Interviewer: What chemical problem does this site pose?

Designer: The target, a predicted DNA-binding protein with a PD1-like DNA-binding motif from Thermosyntropha, presents proline-rich loops and strands where nonpolar side chains lie among charges and backbone groups. A binder must cover nonpolar surface while satisfying its polar neighbors. All structures and binding effects here are computed, not measured.

Interviewer: The target sequence is: MKYQEGQIGRVFVVNFEHGDDIIKELKALAENKNISSALVVILGALQSGHMVVGPQECTIPPLGLPFTFTDGREVLGIGTLFKGEDKKPSLHMHVAVGREDKVRVGCLRKDAEVYLTIEAVILELNGLRSMRAFNEEMQINLLTFNK

The starting design, a 68-residue minibinder, is: MTKKEKLKYVHDRVMEIQDNADEYSDEEIDAKLDAIRAFMKKEMGDSSDELFQKYKSNVEKYVALMRQ

Computed backbone of the complex, before any changes:
């Protein structure tokens, strides 16, 4: 286990409107407001999205199971935002998307279009020296702590 | 380039294919895989062929699932 201690900074309450691409909008907000690290919580509805809904097998390098939807779904999501190696926002968001009696849980990747509305709360995290960087051993980008 | 930098480059190119597979034709994907193979052969030598085949297999499986 590795950790850093920090404090909550600014709080953003966000209303995403119908048709917004929440992945693009969250990254744009982080750039525009110079948010380096954050916790993101969302609730509302999506009308489309591309997701990875688990590993096919627990291998290194990993291989994900893709899931794409273009129907309306309830959404609950939690994500973390850090700078990538390119100094740009790197969002890692997991969502549960529900429709009728079915729920899919996984990593939200792109084309995540809002249906009606999504409400979000963003808690900025201050005092961290962390980034999302490539880990050679795991062959994926991981949260890393810098000195 | 260090070993880590070479592996990161390959990872980033593989992920770019997977992330945009819905937008690429089979021919475009094959061309991108060929470019990755050429890079790996140049920078890592012939011993990289086994690792490349693993990446290629993973990309092809991912694309197939994406298109179901």

What does round one's N to W at position 20 do?

Designer: The binder's N20, in helix 1, only grazes the target's K110. Predicted affinity holds steady, so the baseline, our best design so far, stays. Tryptophan rests against K110, but the binder's D19 loses its backbone hydrogen bond there, perhaps canceling the gain.

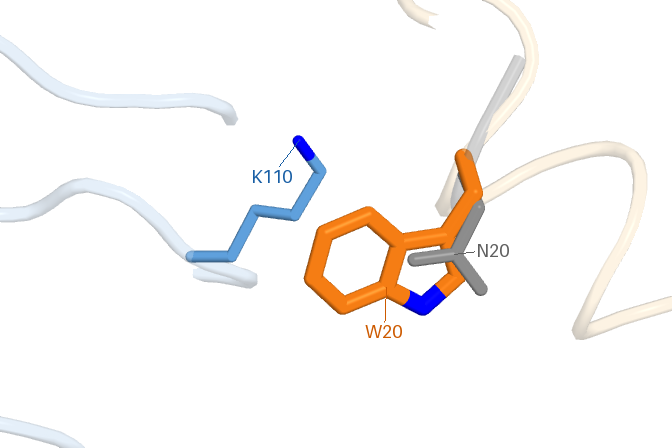
N to W at position 20 near K110, with the old side chain gray, the new one orange and target residues blue. Here and below, any dashes link polar atoms that lie close in one sampled model; the text counts only contacts that most of the models share.

Interviewer: What about Y to E at position 62 with M to A at position 66?

Designer: In helix 3, Y62 lies against the target's L63, G64 and P66, and M66 against its H50 and P66. The pair comes out behind in the prediction, with no reliable binding pose. Both mutations remove nonpolar surface, so either could be responsible.

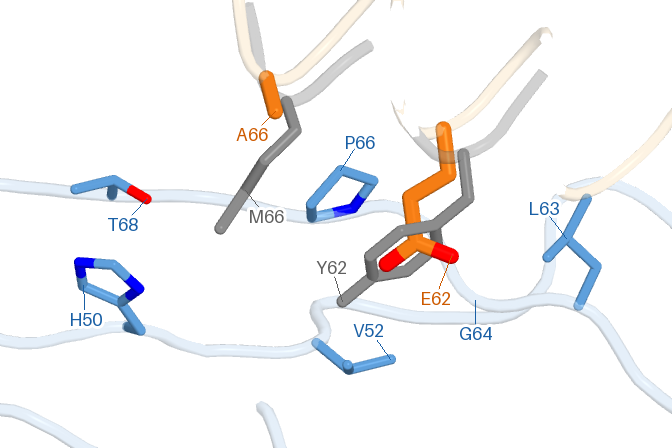
Y to E at position 62 and M to A at position 66, with target H50, L63, G64 and P66.

Interviewer: And Y to E at position 62 alone?

Designer: This removes the same ring from the target's L63, G64 and P66. The calculation disfavors it, again without a dependable pose. A carboxylate probably makes a poor cover for that nonpolar stretch.

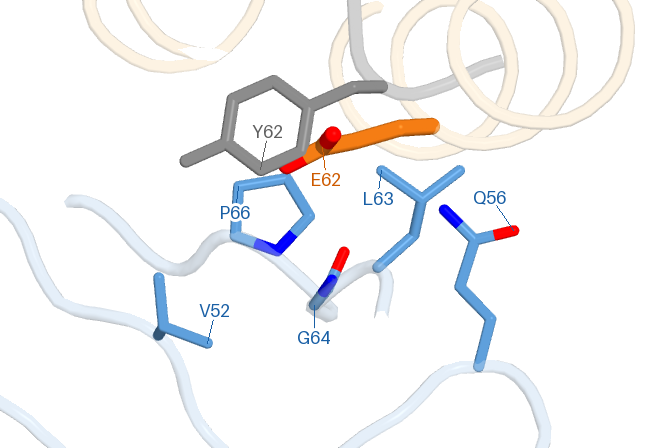
Y to E at position 62, with target L63, G64 and P66.

Interviewer: Y to W at position 62?

Designer: Replacing the tyrosine on that patch leaves predicted affinity about level, and the baseline stands. Tryptophan keeps the contacts and adds the target's V52. Apparently either aromatic ring serves.

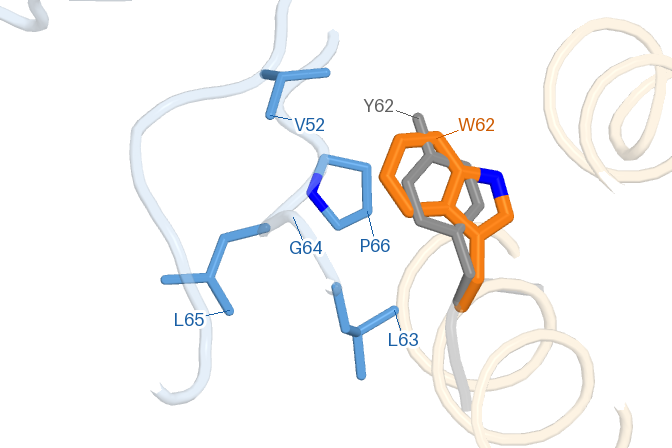
Y to W at position 62, with target V52, L63, G64 and P66.

Interviewer: How does N to L at position 58 fare?

Designer: N58, in helix 3, touches the target's L63. The predicted effect is negative, and no convincing pose emerges. Leucine seems a natural partner for leucine, but the nearby loop backbone may need a polar group.

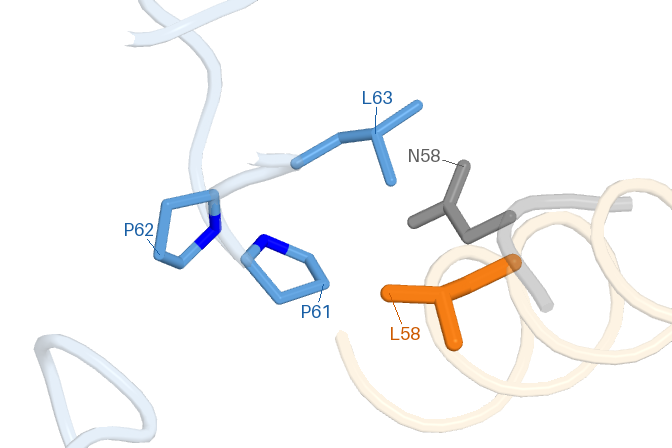
N to L at position 58, laid onto the earlier pose, with target P61, P62 and L63.

Interviewer: H to R at position 11?

Designer: H11, in helix 1, leans on the target's F134 and hydrogen-bonds to its Q139 backbone. The prediction is essentially a tie, so histidine stays. Arginine preserves both interactions, suggesting that either hydrogen-bond donor fits.

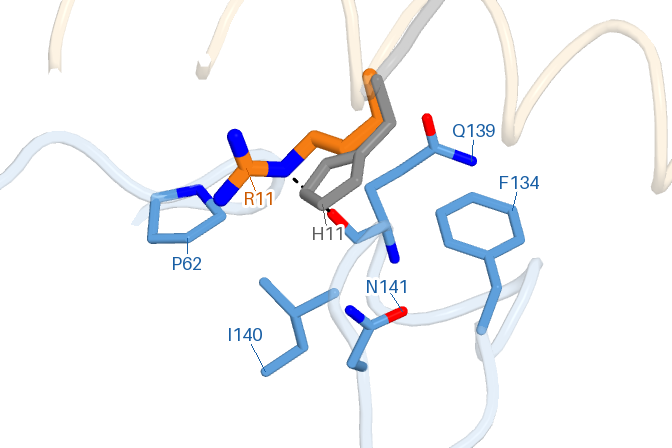
H to R at position 11, with target F134 and Q139.

Interviewer: K to F at position 4?

Designer: K4, early in helix 1, sits against the target's F134 and E136. The mutation is predicted to weaken binding, and the pose becomes uncertain. Lysine may fit because it offers a flexible hydrocarbon stem and a positive tip near the glutamate.

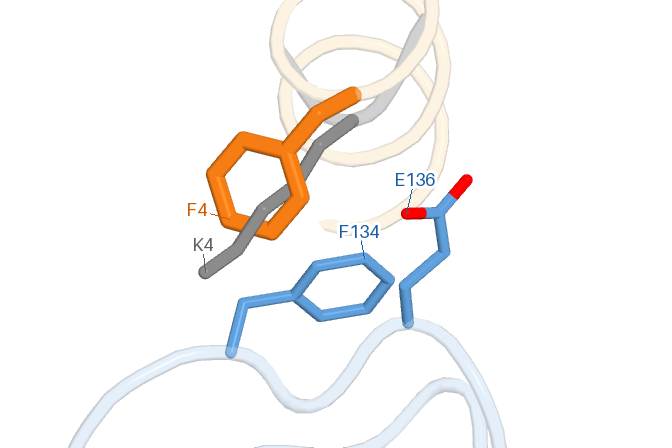
K to F at position 4, with target F134 and E136.

Interviewer: K to L at position 54?

Designer: K54, in helix 3, has no lasting contact with the target. Predicted affinity rises, and this becomes the baseline. Leucine settles on the target's T59 and P61, and the binder's L51 and Y55 join it at P61, although some contacts with the target's L63 and E136 disappear. A nonpolar cluster around the proline is the likely benefit.

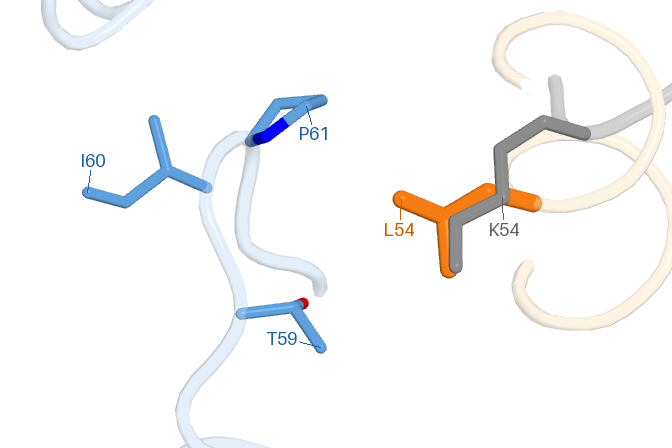
K to L at position 54, with target T59, I60 and P61.

Interviewer: What does Y to E at position 62 do on this baseline?

Designer: Y62 now rests on the target's P66. The variant comes out far behind in the prediction and lacks a trustworthy pose. Covering that proline still appears to matter.

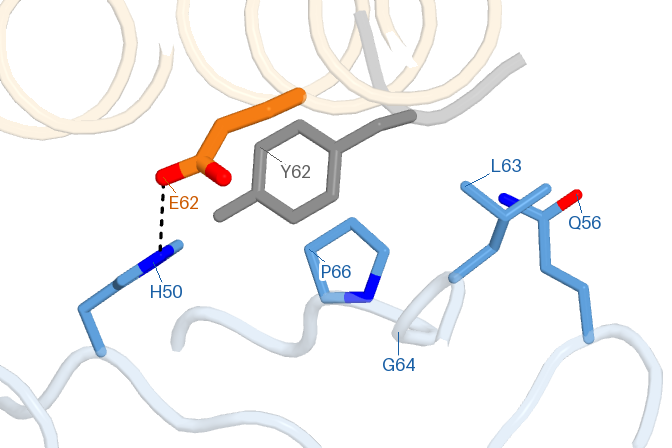
Y to E at position 62, with target G64 and P66.

Interviewer: L to M at position 54?

Designer: L54 covers the target's T59 and P61. Predicted affinity falls. Methionine touches only P61, and the binder's L51 and Y55 leave that proline. Leucine's branched shape may hold the cluster together better than a flexible chain.

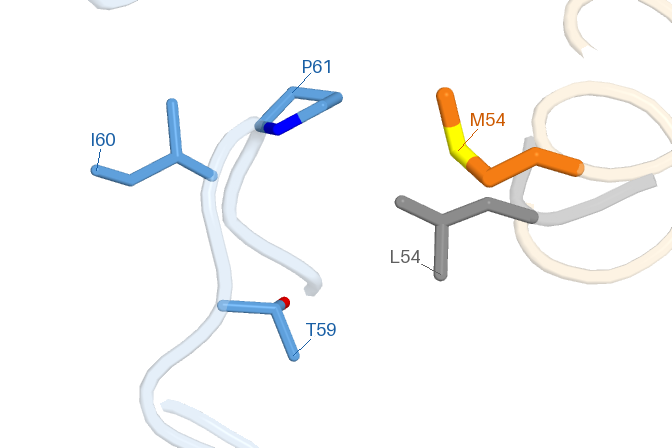
L to M at position 54, with target T59 and P61.

Interviewer: N to Q at position 58?

Designer: N58 now touches the target's Q56 and L63, and its backbone hydrogen-bonds to Q56. The calculation strongly favors the mutation, which is carried forward. Glutamine keeps those contacts and adds a hydrogen bond to the L63 backbone, while the binder's V14 and M15 also meet L63. One extra methylene probably brings the amide within reach.

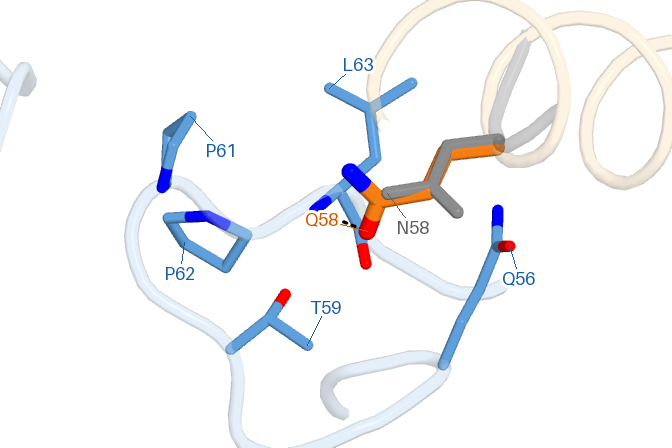
N to Q at position 58, with target Q56 and L63.

Interviewer: What about N to W at position 20 with M to D at position 66?

Designer: N20 only brushes the target's K110, and M66 lies on its P66. The pair comes out ahead in the prediction, and both enter the baseline. The new residues touch much the same partners, while the binder's D19 gains a salt bridge to the target's R109 and its Q18 reaches the target's L63. Those shifts may help, but neither mutation is tested alone on this baseline, so neither gets the credit.

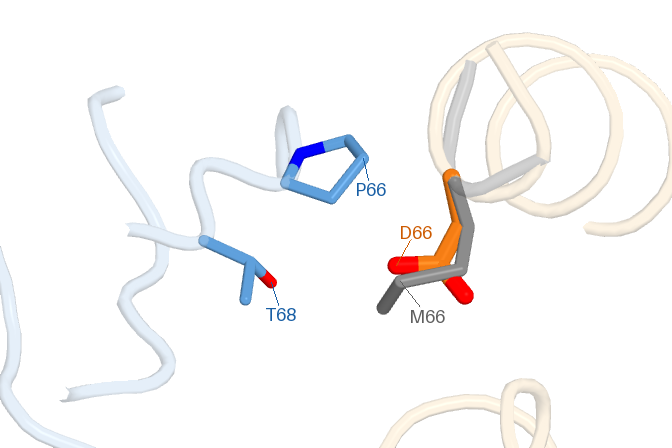
M to D at position 66, with target P66 and T68.

Interviewer: Q to W at position 58?

Designer: In the new baseline, Q58 touches the target's L63 and hydrogen-bonds to T59 and the P61 backbone, with its own backbone bonded to Q56. Predicted affinity falls sharply. Tryptophan lies against Q56 and L63 and bonds to the G64 backbone, but loses the original hydrogen bonds, which its bulk apparently cannot replace.

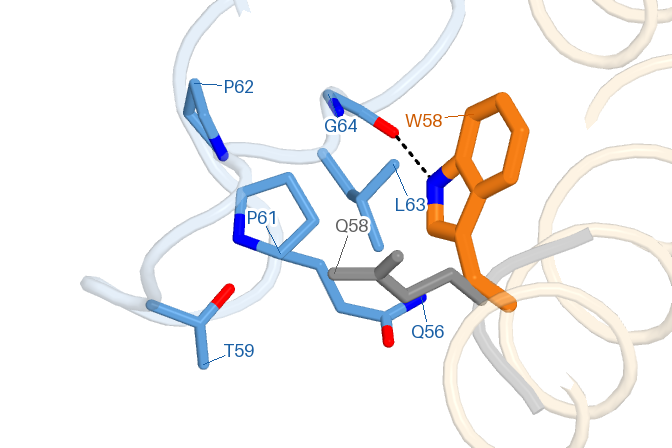
Q to W at position 58, with target Q56, T59, P61, L63 and G64.

Interviewer: Q to V at position 58?

Designer: This removes the amide beside the target's T59 and P61. The predicted effect is strongly negative, with no credible pose. Valine's short side chain cannot hydrogen-bond, which likely leaves the loop unsatisfied.

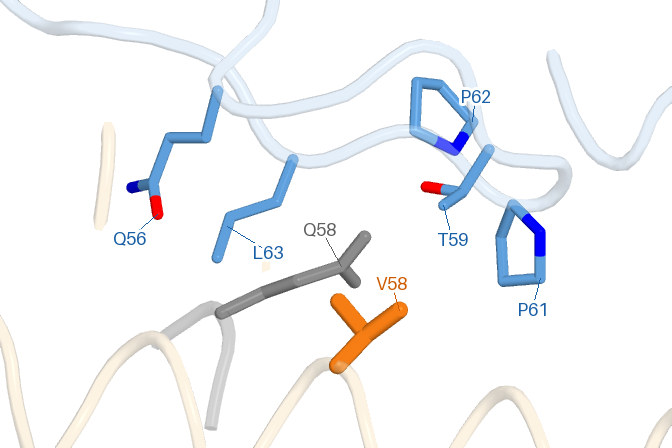
Q to V at position 58, with target T59, P61 and L63.

Interviewer: K to Y at position 8 with L to E at position 54?

Designer: K8, in helix 1, touches the target's F134 and forms a salt bridge with its E85, while L54 covers its P61. Together the mutations are predicted to weaken binding greatly. Tyrosine spreads across target residues including E85, R132 and N141, but the salt bridge goes and the binder's E5 ends up near E85, a like charge. Meanwhile, E54 puts a charge against the proline. Either mutation could explain the loss.

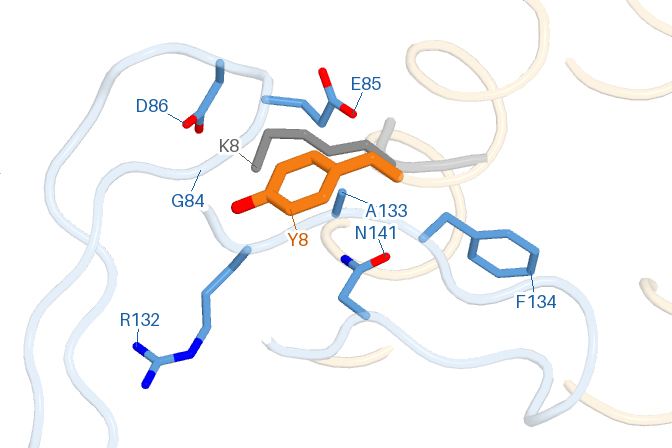
K to Y at position 8, the old binder laid onto the new pose, with target E85, R132, F134 and N141.

Interviewer: L to E at position 65?

Designer: The binder's L65, in helix 3, rests on the target's P66. The calculation heavily disfavors the mutation. Glutamate touches the target's P66, F67 and T68 and bonds to the T68 backbone, but the binder loses its hydrogen bond to Q139 and salt bridge to R109. A charge here may shift the whole pose unfavorably.

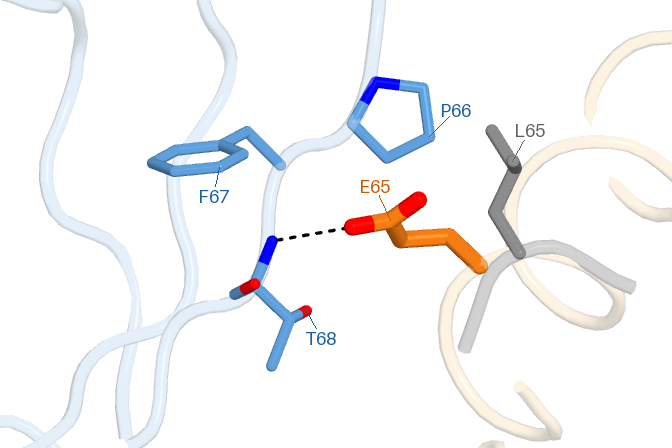
L to E at position 65, the old binder laid onto the new pose, with target P66, F67 and T68.

Interviewer: D to I at position 22?

Designer: D22 touches the target's H50 and pairs with its K110, though the target's like-charged D111 is close. Predicted affinity drops steeply. Isoleucine finds no stable contact, and the binder's D19 also loses its bridge to R109. The salt bridges seem to outweigh any repulsion.

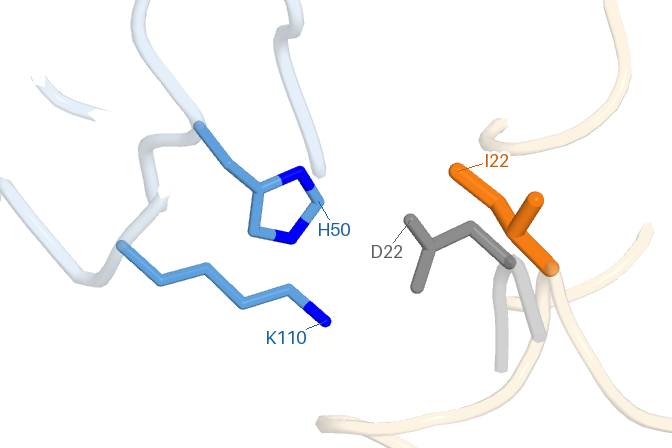
D to I at position 22, with target H50 and K110.

Interviewer: Q to Y at position 58?

Designer: Again the mutation replaces the amide bonded to the target's T59 and P61. It comes out far behind in the prediction, without a reliable pose. Tyrosine can hydrogen-bond, but its rigid ring probably misplaces the hydroxyl.

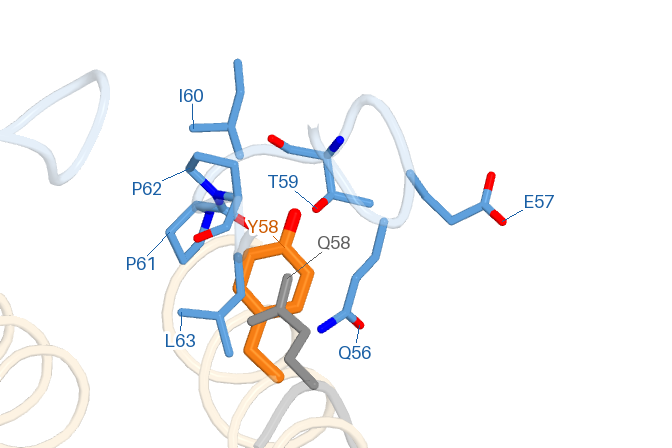
Q to Y at position 58, laid onto the earlier pose, with target Q56, T59, P61 and L63.

Interviewer: Which design is best overall?

Designer: The round twelve baseline, carrying W20, L54, Q58 and D66, is far ahead of the start in the prediction, with a confidently modelled interface.

Its sequence is: MTKKEKLKYVHDRVMEIQDWADEYSDEEIDAKLDAIRAFMKKEMGDSSDELFQLYKSQVEKYVALDRQ

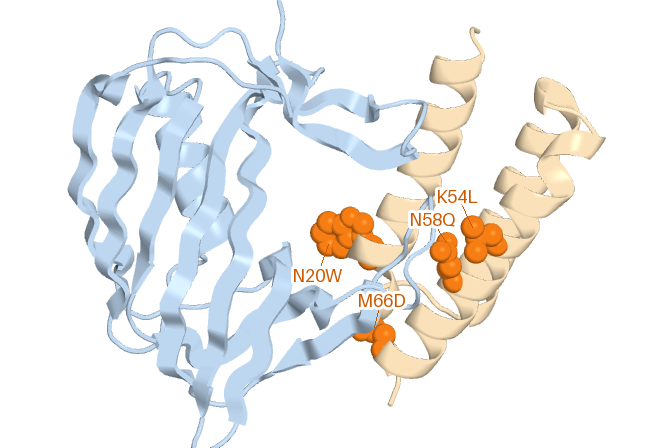
The final complex, with the target pale blue, the binder pale orange and side chains that differ from the start as orange spheres.

Interviewer: What does this target want from a binder?

Designer: On helix 3, the predictions favor leucine at 54 against the target's P61, glutamine at 58 to hydrogen-bond with that loop, and an aromatic ring at 62 with leucine at 65 over the target's P66. On helix 1, they favor lysine at 4 near the target's E136 and aspartate at 22 facing its K110, and accept histidine or arginine at 11. The modelled salt bridges from the binder's K8 and D19 look worth keeping, though neither position is tested alone.

They disfavor glutamate at 62 or 65, aromatic or purely nonpolar side chains at 58, methionine at 54, phenylalanine at 4 and isoleucine at 22. Extra contacts alone do not raise predicted affinity, because each side chain must also suit the chemistry of the surface it meets.